The starting design is a 69-residue minibinder with three helices, set against a bacterial protein that contains a barstar (barnase inhibitor) domain. Its second helix lies across the middle of the site, with the first and third making contacts on either side.

Target sequence: MNAPDTGKRIIIEGDAIRDIPSFYDEINRVFMAGEHWKLGQSLDALADLLYGGYGAMAGARQATILWRDIALSQAALGIETTLDFLRGRVLARSQFNGSSIAGQIAALEAGRGKTYFDIVLEVFADHPNIRFAQAPHGPDGYFHFARGAP

Starting binder: MTREERKRIRRELRAFIRKLENPEIIQVMEDLADDLYFLDDPEAFEEELDAAREFAREHGIELPPELRR

Nothing here is measured; every structure and every effect on binding is predicted.

On the binder's first helix, Arg3, Lys7, Arg14 and Arg18 face an acidic patch formed by the target's Asp44, Asp48, Glu122 and Asp126. On the second, Tyr37 and Phe38 settle around the target's Leu43, while Asp31, Asp34 and Asp35 pair with its Arg89. Each trial alters the best design so far, called the parent.

The first trial makes three changes: Lys7Arg, Asp31Asn and Leu39Pro. Lys7 forms a salt bridge with the target's Asp126, Asp31 forms one with its Arg89, and Leu39, in the loop after the second helix, rests against its Ser100. In this variant, the binder's predicted hold on the target is stronger. Arg7 still lies against Asp126 and Asn31 keeps a backbone hydrogen bond to Arg89, but both salt bridges are gone, and Pro39 only grazes the target. These contacts don't readily explain the gain, and no single change can take the credit. All three carry forward into the new parent.

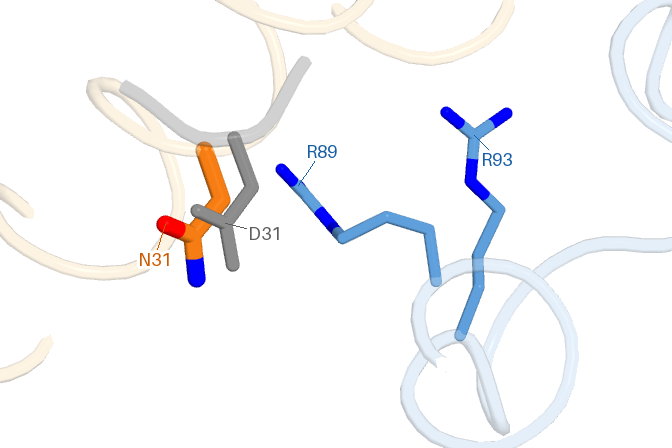
Asp31Asn beside the target's Arg89 and Arg93, with the old side chain in gray, the new one in orange and target residues in blue. In every panel, a dashed line is a polar contact in that particular model; the description keeps to bonds found in a majority of the models.

Next comes Glu54Pro, in the third helix, where the glutamate just brushes the target's Phe96. With this change on the binder, computed affinity decreases relative to the parent. Pro54 makes no lasting contact with the target. Proline lacks the backbone NH that a helix uses for hydrogen bonding, so the cost probably lies in the binder's own structure. Glu54 stays.

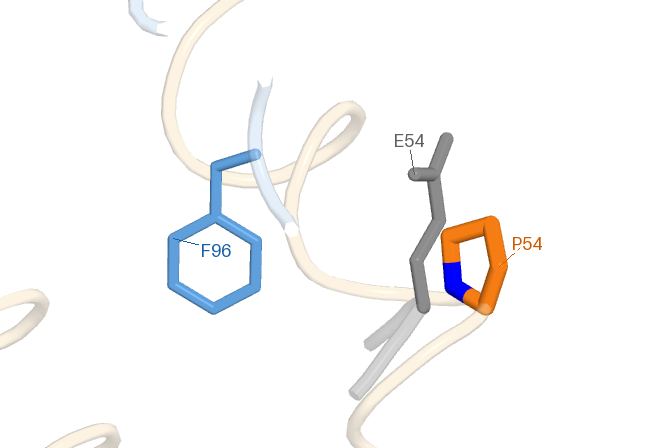
Glu54Pro, shown with the target's Phe96.

The third trial is Asp34Glu, in the second helix. The aspartate touches the target's Ser42, pairs with its Arg89, and hydrogen bonds to the backbone of its Leu43 and Asp44. When Asp34Glu is introduced into the parent, predicted binding improves. Glu34 gives up the salt bridge but keeps the hydrogen bonds, and now leans on Leu43 as well as Ser42. Leu43 and Asp44 begin a target helix, where exposed backbone NH groups typically welcome a negative charge, and the extra methylene may let the carboxylate sit there more comfortably. Glu34 joins the parent.

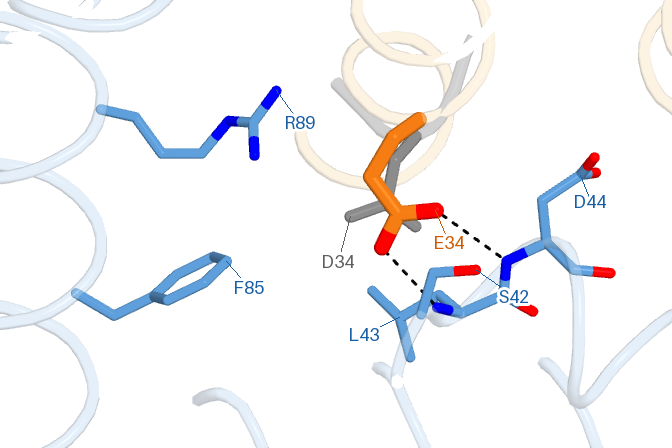
Asp34Glu among the target's Ser42, Leu43, Asp44 and Arg89.

One helical turn along, Tyr37Trp enlarges a ring that lies against the target's Leu43, Asp44, Ala47 and Val123, with a hydrogen bond to Asp44. Think of this change as a downgrade to predicted binding. The tryptophan also hydrogen bonds to Asp44 and reaches the target's Ile119, but it no longer nestles against Asp44, and the binder's Glu34 ends up near that like charge. The bulkier ring may be disturbing the fit of its neighbors. The parent keeps Tyr37.

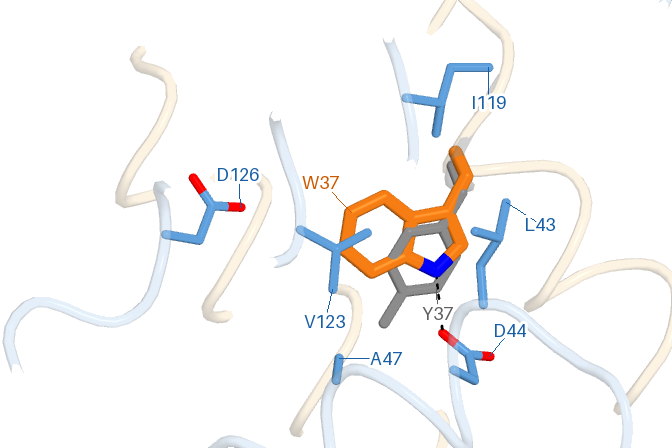
Tyr37Trp with the target's Leu43, Asp44, Ala47, Ile119 and Val123.

The fifth trial combines Asp35Trp, Pro39Tyr and Glu48Gln. In the parent, second-helix Asp35 pairs with the target's Arg89, loop residue Pro39 skims the surface, and third-helix Glu48 hydrogen bonds to the target's Ser100. In this variant, the modelled hold is much weaker. Trp35 meets the target's Leu86, Arg89 and Ile101, Tyr39 its Ser100 and Ile101, and Gln48 its Phe96. The added surface contact may not repay the lost polar interactions, though the three effects can't be separated. None is kept.

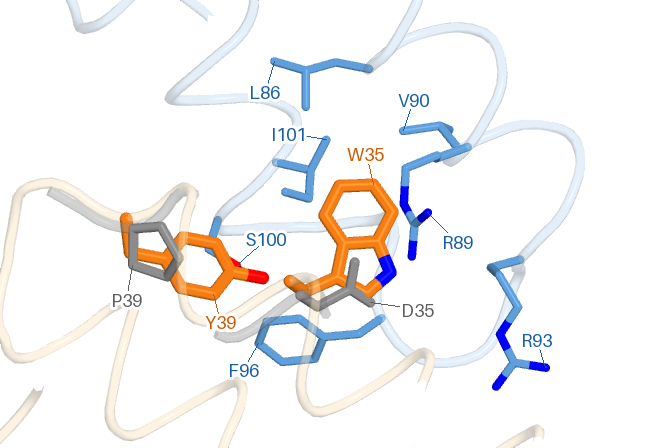
Asp35Trp and Pro39Tyr near the target's Leu86, Arg89, Ser100 and Ile101.

Tyr37Ala trims away the ring that covers the target's Leu43, Ala47 and Val123, along with the hydroxyl available to its Asp44. With alanine on the binder, predicted affinity falls far below the parent's. No reliable bound arrangement emerges, so there are no new contacts to read. A methyl group presumably leaves too much of this patch unfilled, and the change is dropped.

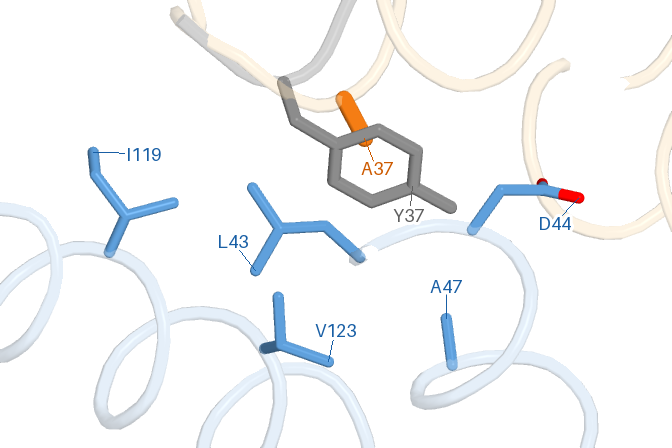
Tyr37Ala, with the target's Leu43, Asp44, Ala47 and Val123.

Glu34Arg reverses the charge of the residue that hydrogen bonds to the target's backbone at Leu43 and Asp44. When it enters the parent, predicted binding declines sharply, and the binder can't be placed with confidence. Arginine's side chain is a positive hydrogen bond donor, likely a poor match for a helix end that needs an acceptor. Glu34 remains.

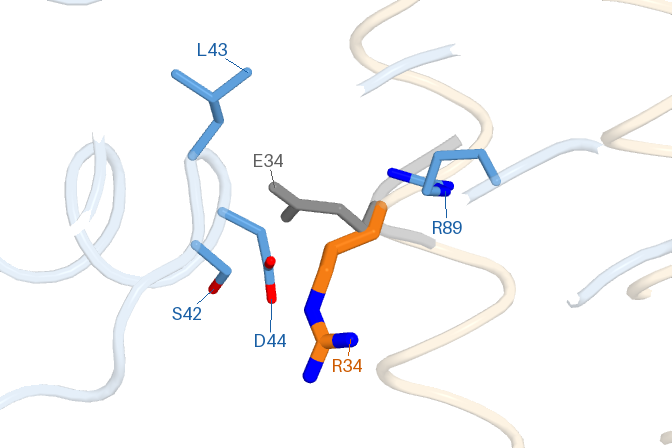
Glu34Arg beside the target's Ser42, Leu43, Asp44 and Arg89.

The eighth trial is Asp35Tyr alone, replacing the acid that pairs with the target's Arg89. Think of it as a large downgrade to computed binding. Tyr35 lies along the target's Arg89, Arg93 and Ile101 but can't form a salt bridge, and several contacts from the binder's first helix disappear. Charge pairing seems to matter more here than how much surface a side chain covers. The parent is unchanged.

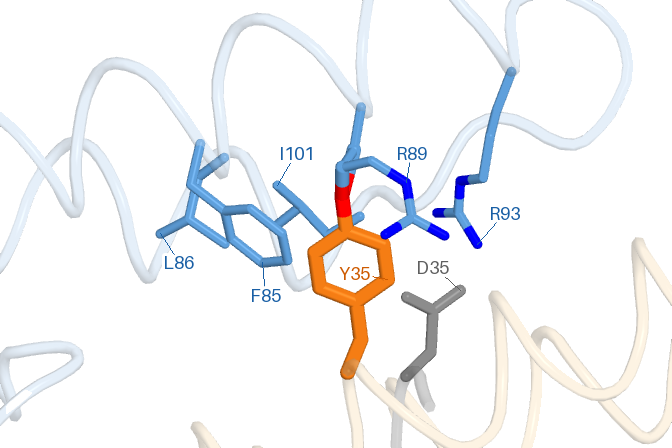
Asp35Tyr with the target's Arg89, Arg93 and Ile101.

Arg11Glu, Phe38His and Glu47Leu put a change in each helix. Arg11 rests on the target's Tyr51, Phe38 sits in a pocket lined by its Leu43, Phe85, Leu86, Arg89 and Ile119, and Glu47 hydrogen bonds to its Ser99. In this variant, the expected hold is far weaker, with no dependable model of the complex. A polar histidine in a largely hydrophobic pocket is one plausible cause, but the other changes may contribute. All are discarded.

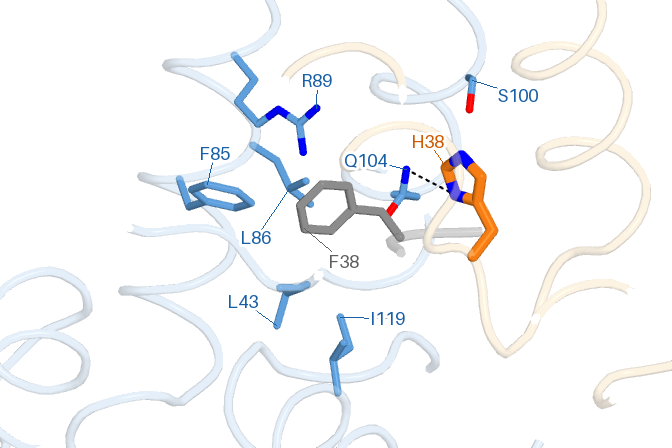
Phe38His among the target's Leu43, Phe85, Leu86, Arg89 and Ile119.

In the first helix, Arg14Tyr replaces a side chain that forms salt bridges with the target's Asp44 and Asp48 and also bonds to the Asp44 backbone. With this change on the binder, modelled affinity drops steeply relative to the parent. Tyr14 touches and hydrogen bonds to Asp44, but the salt bridges vanish and the binder shifts on the target. A neutral ring probably can't anchor this acidic patch as arginine does, and Arg14 stays.

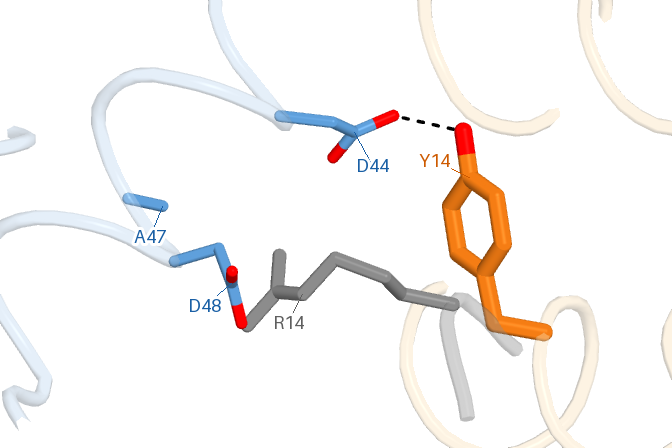
Arg14Tyr next to the target's Asp44, Ala47 and Asp48.

The eleventh trial brings together Asn31Asp, Phe38Pro and Glu48Tyr. Asn31 has its backbone hydrogen bond to the target's Arg89, Phe38 fills the hydrophobic pocket, and Glu48 contacts the target's Ser100. When these are introduced, predicted binding declines greatly. The binder moves, with Asp31 making backbone hydrogen bonds to the target's Arg89 and Arg93, Pro38 touching only its Gln104 and Ile119, and Tyr48 finding no stable partner. The vacated pocket likely contributes, though this trial can't apportion the loss. The parent stands.

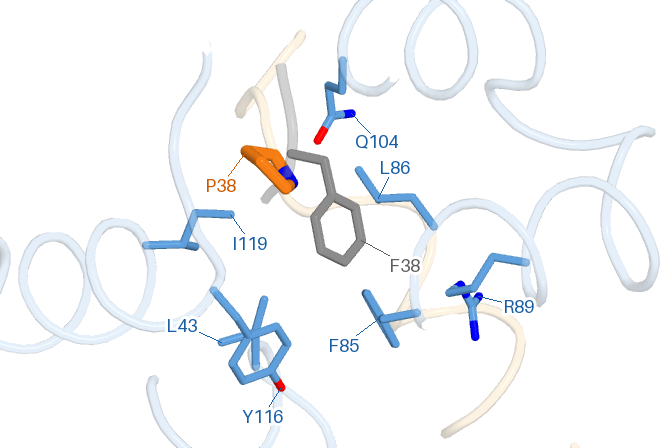
Phe38Pro with the target's Leu43, Phe85, Leu86, Gln104 and Ile119.

Next are Arg11Phe, Asp35Arg and Ala44Ser. Arg11 touches the target's Tyr51, Asp35 pairs with its Arg89, and Ala44, in the third helix, hardly reaches its Ser100. Think of the set as a major downgrade to predicted binding. Phe11 loses touch with the target and Ser44 stays marginal, while Arg35 turns to the target's Ser94, Phe96 and Ile101. Repulsion from Arg89 could explain that turn, although its share of the loss is unknown. Nothing carries forward.

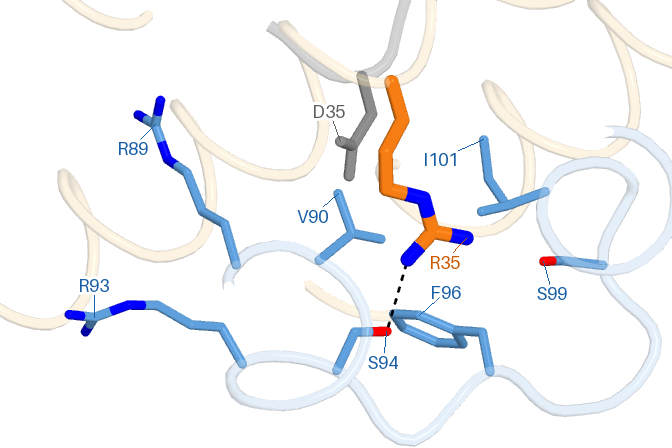
Asp35Arg near the target's Arg89, Ser94, Phe96 and Ile101.

The thirteenth trial makes Arg10Met, Arg18His and Glu34Arg. The first-helix arginines pair with the target's Asp126 and Asp48, respectively, and Glu34 caps the target helix at Leu43. In this variant, the computed hold is much weaker, and the binder's position is uncertain. Glu34Arg did similar damage alone, so we learn little about positions 10 and 18. The set is dropped.

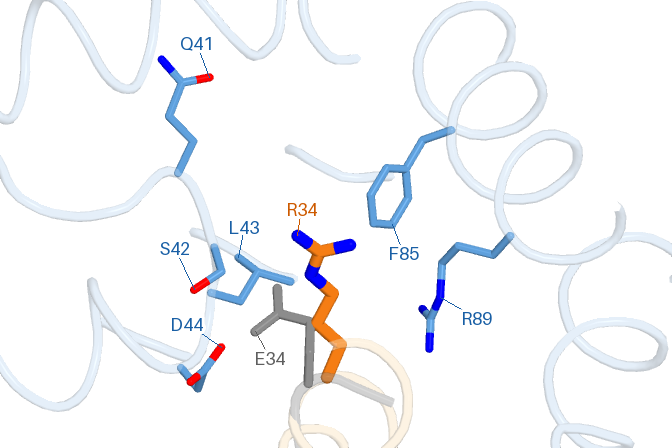
Glu34Arg, shown with the target's Ser42, Leu43, Asp44 and Phe85.

Asp35Leu, Asp40Asn and Glu47Asn each remove a negative charge. Asp35 pairs with the target's Arg89, loop residue Asp40 lies against its Lys114, and Glu47 bonds to its Ser99. With these on the binder, predicted affinity is far lower than the parent's, and no trustworthy complex results. Losing Asp35 is a reasonable suspect given Asp35Tyr, but the other two changes are not tested alone. All three acids stay.

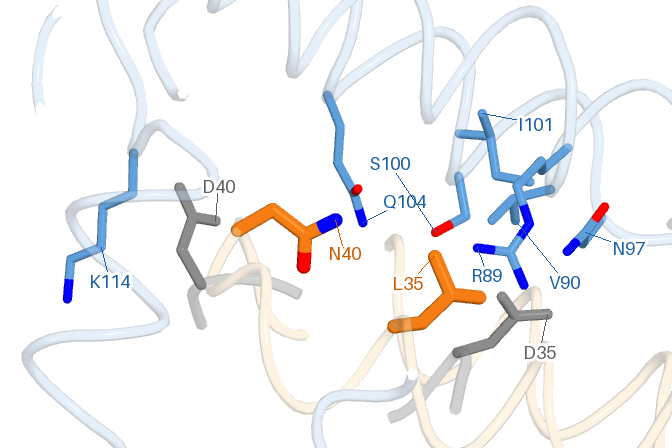
Asp35Leu and Asp40Asn with the target's Arg89, Ile101 and Lys114.

Tyr37Leu puts a branched hydrophobic side chain where the tyrosine spans the target's Leu43, Asp44, Ala47 and Val123. When it is introduced into the parent, modelled binding declines severely, leaving no convincing placement for the binder. Hydrophobicity alone appears insufficient. Tryptophan, which kept both a ring and the hydrogen bond to Asp44, cost less than leucine or alanine, which offer neither. Tyr37 is retained.

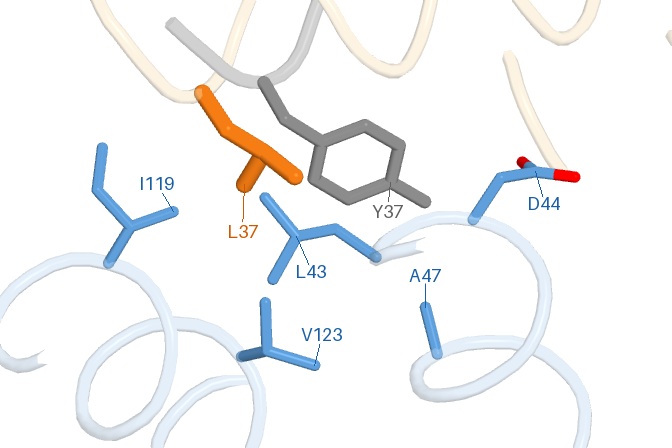
Tyr37Leu among the target's Leu43, Asp44, Ala47 and Val123.

Glu34His returns to the residue holding the target's backbone at Leu43 and Asp44. Think of it as a large downgrade to expected binding. His34 touches the target's Ser42, Leu43 and Phe85 and keeps the hydrogen bond to Leu43, but loses the one to Asp44. A mostly neutral ring seems a poor substitute for a carboxylate at this helix end, and the parent keeps its glutamate.

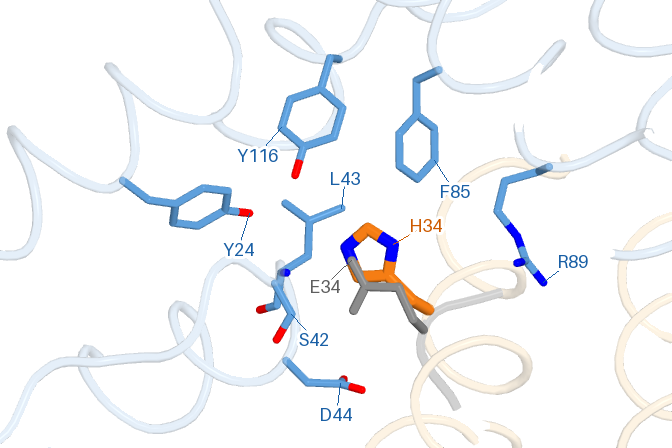
Glu34His beside the target's Ser42, Leu43, Asp44 and Phe85.

The seventeenth trial is Phe38Pro by itself, removing the ring held among the target's Leu43, Phe85, Leu86, Arg89 and Ile119. In this variant, the predicted hold is weaker. Pro38 reaches only the target's Lys114 and Ile119, probably leaving the pocket underfilled. The loss is milder than when Asn31Asp and Glu48Tyr came along, suggesting that one or both added to that result. Phe38 stays.

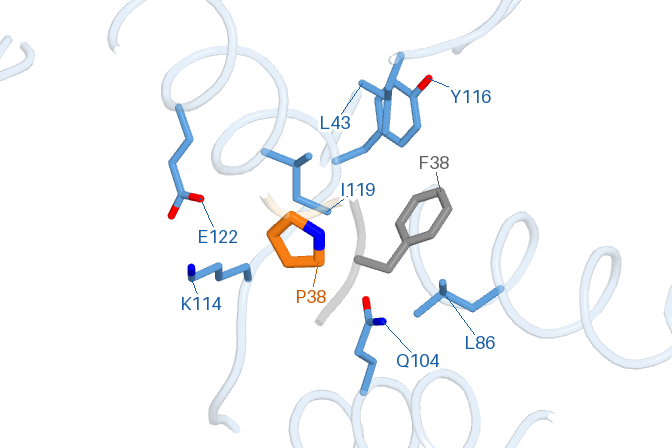
Phe38Pro near the target's Leu43, Leu86, Lys114 and Ile119.

The best design overall is the one from the third trial, carrying Lys7Arg, Asp31Asn, Asp34Glu and Leu39Pro. It is predicted to bind far better than the start, though only Asp34Glu has its benefit isolated.

Final binder: MTREERRRIRRELRAFIRKLENPEIIQVMENLAEDLYFPDDPEAFEEELDAAREFAREHGIELPPELRR

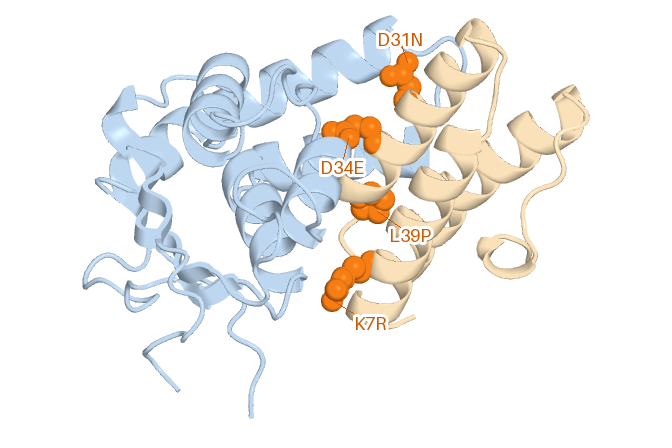
The whole final complex, with the target in pale blue, the binder in pale orange and the side chains that differ from the start as orange spheres.

So what does this target want? The predictions favor an interface carried by the binder's second helix. Position 34 needs an acid, with glutamate preferred over aspartate, to meet the target's backbone at Leu43 and Asp44. Position 35 does best as an aspartate facing the target's Arg89. Position 37 favors a ring that can hydrogen bond to the target's Asp44, with tyrosine ahead of tryptophan, and position 38 favors phenylalanine in the pocket around the target's Leu43, Phe85 and Leu86. From the first helix, Arg14 supplies the positive charge that suits the target's Asp44 and Asp48.

The predictions disfavor neutral or positive replacements for those two acids, trading the salt bridges at 14 or 35 for aromatic bulk, shrinking the rings at 37 and 38, and placing proline at helical positions 38 or 54. On this surface, a well-matched charge or ring is expected to do more than a side chain that simply touches more of the target.